The target is a globin from Gammaproteobacteria.

Target sequence: MQQYGQLDSSFISAGGESGIFSLVKDFYQQMGTLEEAQLIRSMHPEDLTESINKLARFLCGWLGGPKLFREKYGSISIPRAHQHLKISVKEQDAWLLCMEKALQNTDYSTEFQQYLLRQLHVPASRCVNV

Starting binder sequence: GAEPLSDEELDRIVDELEDLLDERFRERIRRGEDQEALAAEFRAIAAAYLYRNVPDPKERDEAAFLVALFGNMNFGFPFEESYREIVEALERQ

All structures and binding effects described here are computed, and none has been measured.

With D11N+D15A+F75Y, is the binder predicted to become less sticky toward the target? Yes, far less sticky, so the starting design remains the baseline, the best design so far. In the binder's first helix, D11 hydrogen-bonds to the backbone of target S77, while D15 forms a salt bridge with target R70 and a hydrogen bond to target S75. F75, in the third helix, rests against target L7. The variant has no reliable modelled pose. Alanine cannot make the polar contacts of D15, a plausible cost, but the substitutions are not tested separately.

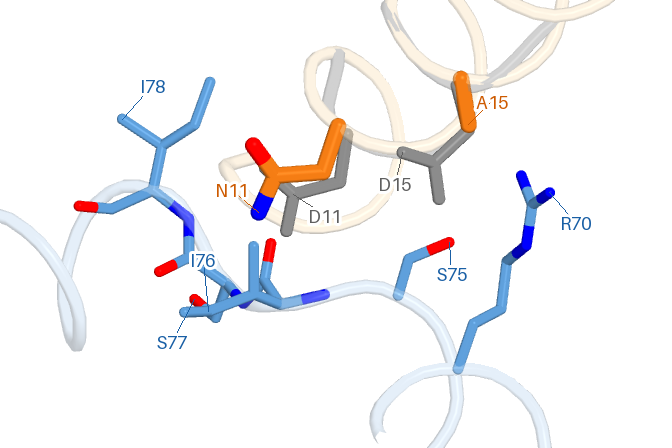
D11N and D15A, laid onto the earlier design's pose near target R70, S75 and S77, with old side chains gray, new ones orange and target residues blue. Each close-up shows one of several predicted models, with close polar atoms joined by dashes; a bond that most other predictions lack is treated as absent in the text.

Which way does the predicted affinity move with D7M+I29M+G76Y? Sharply downward, and the baseline stands. Binder D7 only grazes target S77, I29 packs against target L7, and loop residue G76 makes a backbone hydrogen bond with target G5. No convincing complex emerges for the variant. Tyrosine may crowd a spot where the backbones meet, although either methionine could also contribute.

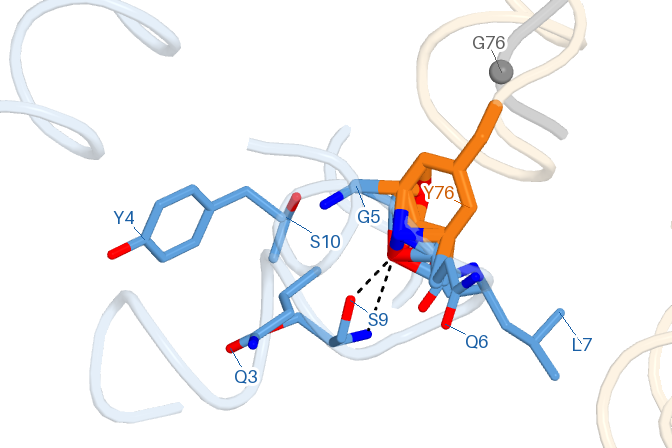
G76Y beside target G5, Q6 and L7.

Following M73V, how does the binder compare with the baseline? It is predicted to bind far worse, and valine is dropped. M73 extends from the third helix to lie against target W62 and Q119, whereas the variant finds no dependable pose. Valine is short and branches close to the backbone, so it probably lacks the reach needed here.

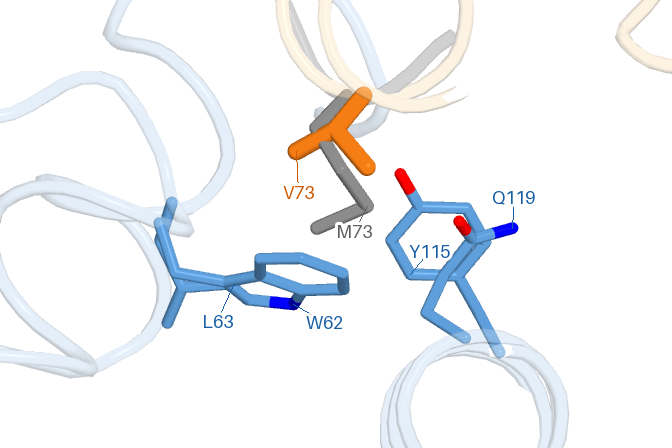
M73V near target W62, L63 and Q119.

Does L69H make the binder less sticky in the model? No, it is predicted to be stickier, and this variant becomes the baseline. In the third helix, L69 packs against target V122 and P123. Histidine keeps V122, trades P123 for W62 and hydrogen-bonds to target Q119, while binder M73 gains contact with target L63. A flat ring bearing polar nitrogens seems well suited to a site that mixes nonpolar side chains with an amide.

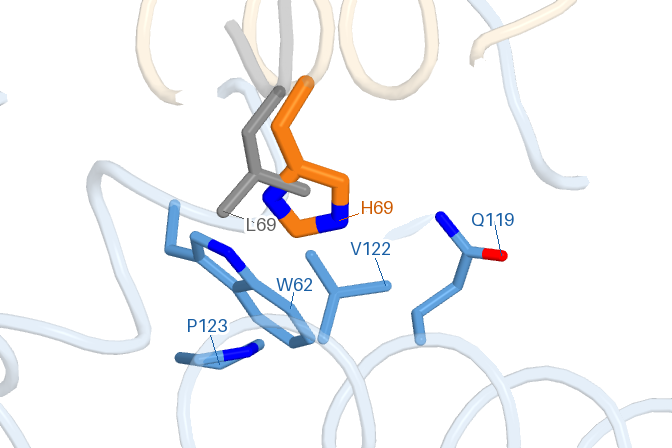
L69H among target W62, Q119, V122 and P123.

Where does the computed affinity go with D11N+M73R+F75Y? Upward, and all three substitutions join H69 in the baseline. N11 gives up the aspartate's salt bridge with target R80 and its contact with S75, but stays against I76 and hydrogen-bonds to its backbone. R73 loses methionine's packing on target L63 and Q119, keeps W62 and adds a hydrogen bond to the W62 backbone. Y75 still touches target L7, without the earlier backbone bond to Q6. The new hydrogen bonds may explain the gain, but no single substitution can be credited.

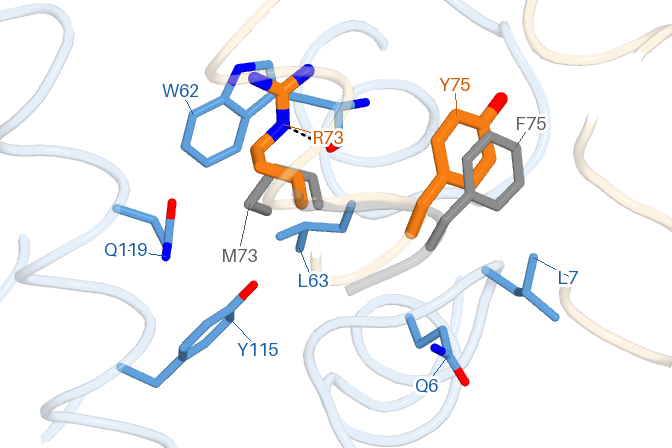
M73R and F75Y with target Q6, L7, W62 and Q119.

How does F65H measure up against the baseline? Its predicted binding is worse, so phenylalanine stays. F65, in the third helix, covers target V122 and R126, while histidine makes no lasting contact. Binder H69 also loses its packing on target W62 and its hydrogen bond to Q119, and L10 leaves target R80. Gains elsewhere, including a salt bridge from binder E62 to target R126, do not compensate. This position appears to need the larger, more hydrophobic ring.

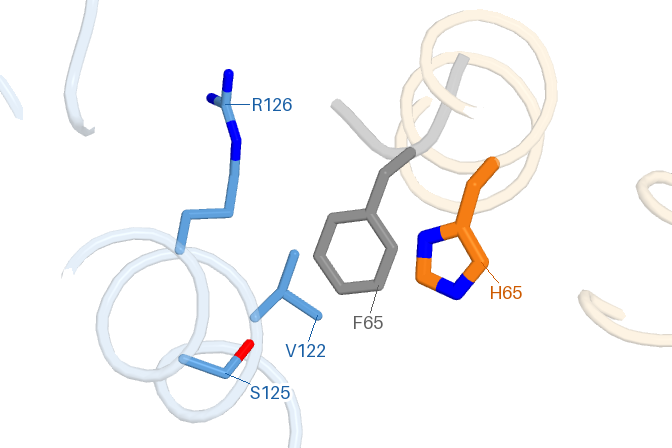
F65H next to target V122, S125 and R126.

Is the D22N variant expected to be less sticky toward the target? Yes, much less, and it is set aside. D22, in the first helix, only brushes target K67, and asparagine holds no steady contact. Binder E18 picks up a salt bridge with K67, but H69 parts from target Q119 and L10 from target R80. The negative charge may help position the binder, though so faint a contact does not readily explain so large a loss.

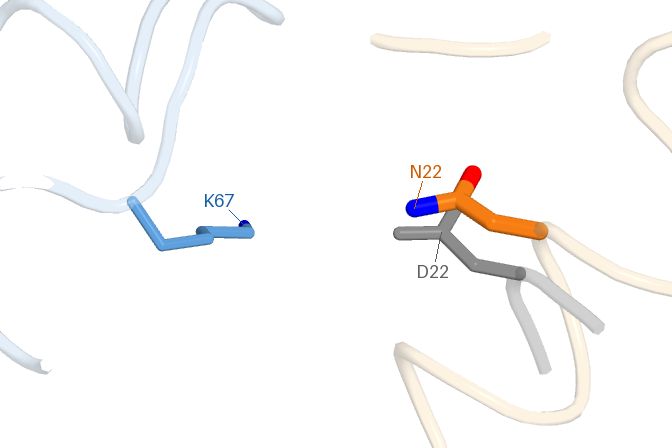
D22N near target K67.

In which direction does D15A+D61E+H69L shift the predicted affinity? Steeply downward, leaving the baseline unchanged. Binder D15 lies against target R70, D61 in the third helix pairs with target R126, and H69 engages target W62, Q119 and V122. The variant cannot be placed with confidence. Glutamate preserves the charge at 61, while the other substitutions remove polar groups and are the likelier culprits, though their shares are unknown.

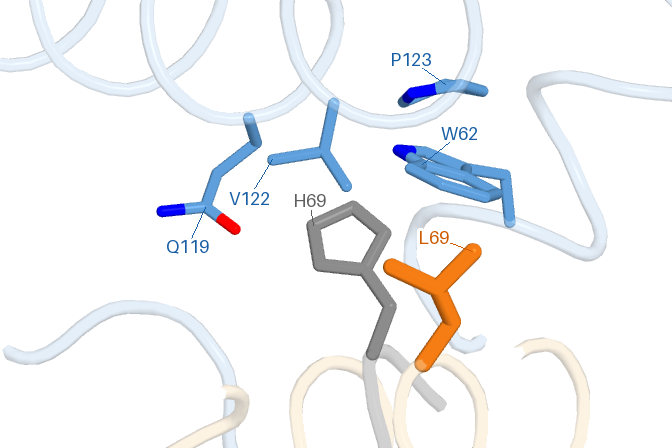
H69L beside target W62, Q119 and V122.

With H69L alone, how does binding compare with the baseline? It is predicted to be far worse, so histidine is retained. Leucine cannot supply the hydrogen bond to target Q119, and the model no longer settles on a trustworthy pose. This reversal is therefore enough to cause a large loss without D15A or D61E, even though leucine was the starting residue.

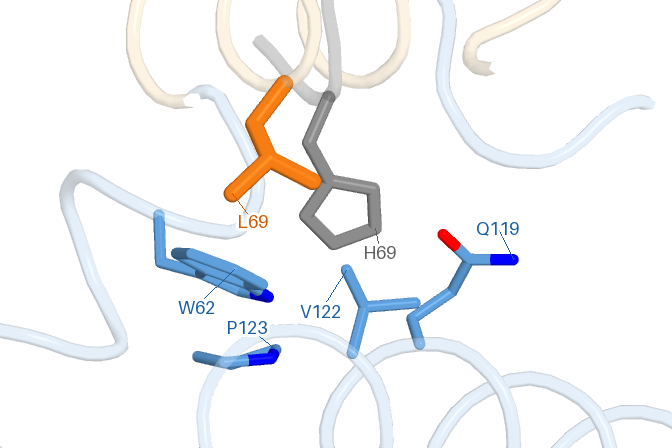
H69L with target W62, Q119, V122 and P123.

Does the binder lose predicted stickiness with L10F? No, it becomes stickier, and F10 enters the baseline. Both leucine and phenylalanine pack from the first helix against target R80, so the partner is unchanged. An aromatic face can offer arginine a broader surface and a cation–π attraction, which may account for the improvement.

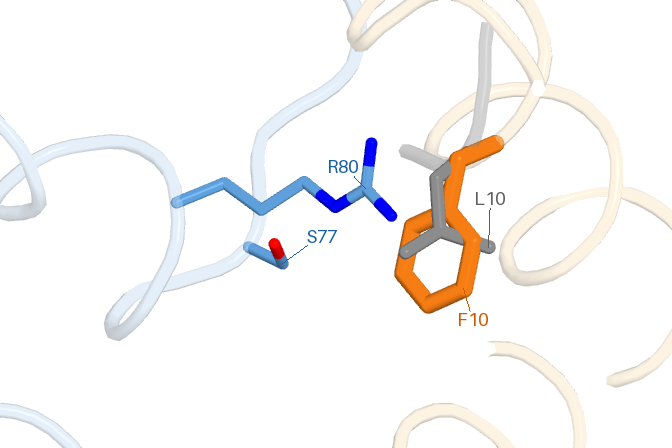
L10F near target S77 and R80.

Which way does R73Y take the modelled affinity? Far downward, so arginine is kept. Binder R73 packs against target W62 and hydrogen-bonds to its backbone, but the tyrosine variant has no credible pose. Methionine and arginine both fit here, while valine and tyrosine fare badly, suggesting a need for a long, flexible, slender side chain.

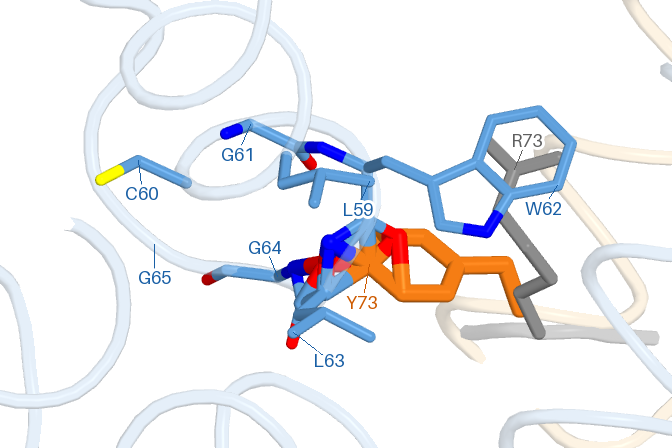
R73Y beside target W62, L63 and G64.

Now that F10 is present, how does H69L compare with the baseline? It is again predicted to bind far worse and is not adopted. This time a pose survives, in which leucine touches target V122 but loses W62 and Q119, hydrogen bond included. Binder D7 also slips off target R80, while Y75 gains a backbone bond to target Q6. Histidine's advantage seems to lie in reaching both the aromatic and the polar parts of this site.

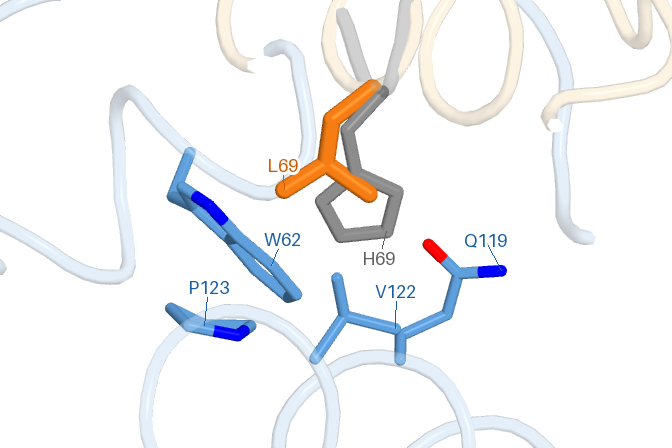
H69L among target W62, Q119, V122 and P123.

Should F10L+H69K+G76L leave the binder less sticky, according to the model? Yes, considerably less, and the baseline holds. The variant removes the aromatic ring from target R80, replaces the ring that meets target W62, Q119 and V122, and adds bulk where G76 skims target G5. No reliable pose results. Lysine can donate hydrogen bonds but lacks histidine's flat shape; its effect cannot be separated from those of the leucines.

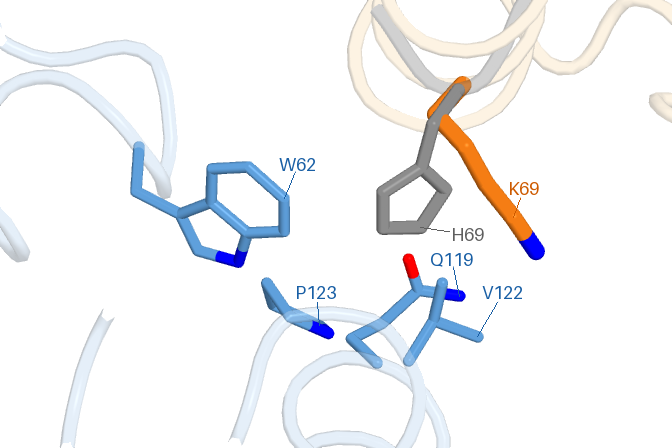
H69K near target W62, Q119 and V122.

What direction does the predicted affinity take with R26W+Y75I+Y83W? Strongly downward, and none of these is kept. In the first helix, W26 preserves arginine's contact with target L7 and adds D8. I75 loses tyrosine's packing on L7, making a backbone bond to target Q6 instead. In the fourth helix, W83 loses tyrosine's hydrogen bond to target R126 and finds no stable partner. The losses at 75 and 83 could be responsible, but tryptophan at 26 may also fit poorly.

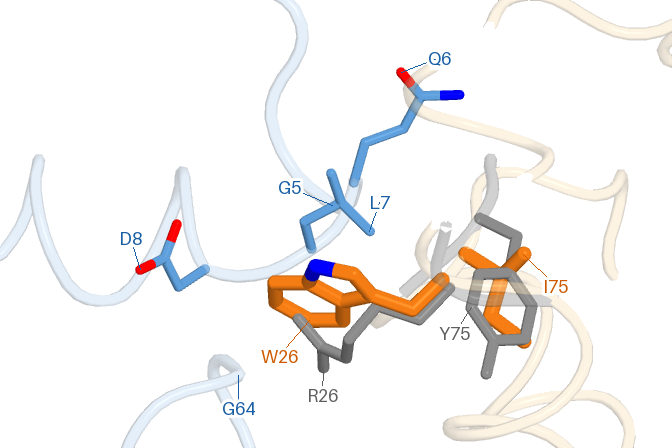
R26W and Y75I around target Q6, L7 and D8.

After R26L, how does the binder stand relative to the baseline? Its computed binding is far worse, so R26 remains. Arginine packs against target L7, whereas leucine hardly reaches it, and binder Y75 loses its own contact with L7. Arginine's long side chain probably helps enclose this loop residue in a way that a shorter, more hydrophobic one does not.

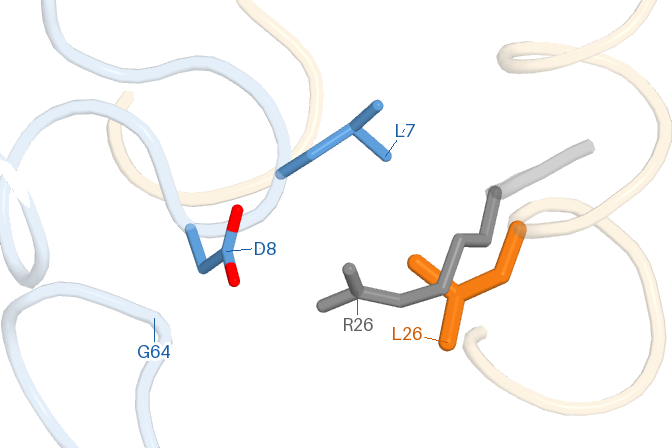
R26L beside target L7 and D8.

With D19M, does predicted stickiness toward the target fall? Yes, greatly, and aspartate is retained. D19, in the first helix, forms a salt bridge with target R70, which methionine can only lean against. Binder D15 also loses its packing on R70, and H69 loses target W62 and the hydrogen bond to Q119, although Y75 gains a backbone bond to target Q6. The charge pair seems to steady the wider interface.

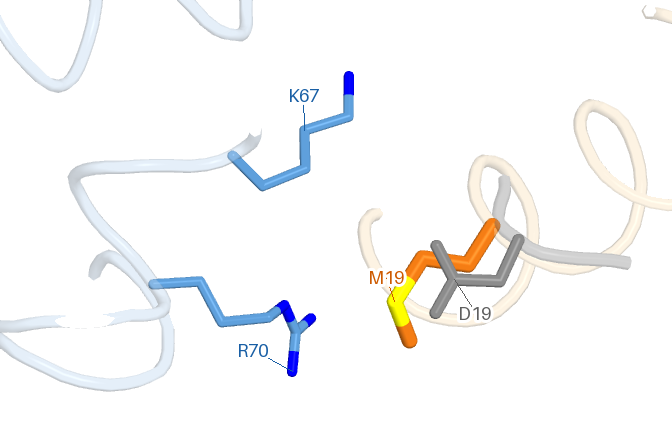
D19M near target K67 and R70.

Where does G76S send the expected affinity? Well downward, so glycine stays in the baseline. G76 barely meets target G5, while serine hydrogen-bonds to target Q2 and the G5 backbone, and binder L5 gains a backbone bond to target R80. However, binder F79 loses its packing on target V122. The added bonds bring no net benefit, perhaps because the binder's loop needs glycine's flexibility or small size, which would also fit the tyrosine and leucine variants.

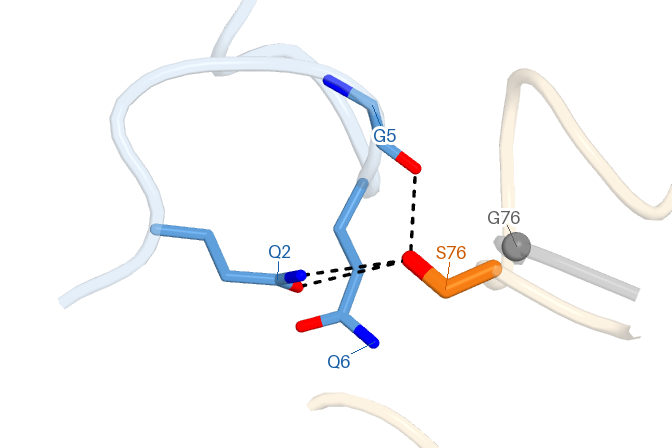
G76S with target Q2, G5 and Q6.

Following D22G, how does binding compare with the baseline? It is predicted to be far worse, and D22 is kept. The light touch on target K67 gives way to no dependable pose at all. Glycine can destabilize a helix, but asparagine also fared badly here, so the shared loss of negative charge is the simpler inference. The contacts alone do not settle it.

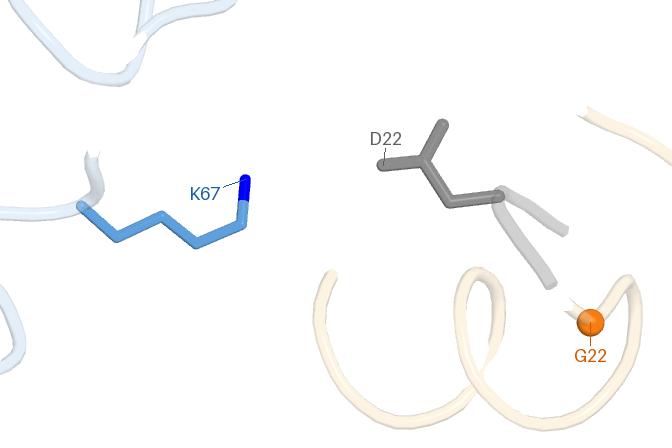
D22G, laid onto the earlier design's pose, near target K67.

The best design overall carries L10F+D11N+L69H+M73R+F75Y. It is predicted to bind far better than the starting design, with a confidently modelled interface.

Final binder sequence: GAEPLSDEEFNRIVDELEDLLDERFRERIRRGEDQEALAAEFRAIAAAYLYRNVPDPKERDEAAFLVAHFGNRNYGFPFEESYREIVEALERQ

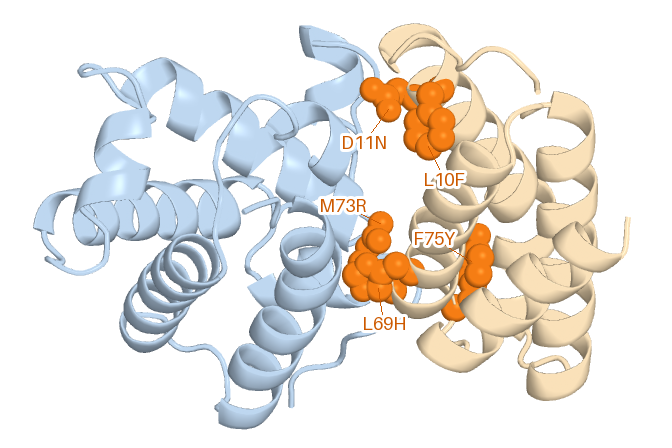
The whole final complex, with the target pale blue, the binder pale orange and side chains that differ from the start as orange spheres.

What does this target want from a binder? On the third helix, the predictions favor histidine at 69 to span target W62, Q119 and V122, a hydrophobic ring at 65 against target V122 and R126, and a long, flexible residue at 73, with arginine able to bond to the W62 backbone. Around target L7, they favor arginine at 26 and an aromatic residue at 75, accompanied by binder I29, R30 and a backbone bond from N74.

Toward the target's positive side chains, the predictions favor phenylalanine at 10 against R80, aspartate at 19 against R70 and aspartate at 22 near K67. The final model also pairs binder D15 with R70, D7, E59 and E62 with R80, and D61 with R126, while binder Y83 hydrogen-bonds to R126 and N11 to target S77, though these are not tested individually. The predictions argue against neutralizing 19 or 22, shortening 26, putting histidine at 65, leucine at 69 or valine or tyrosine at 73, and replacing glycine at 76, even with a residue that adds hydrogen bonds.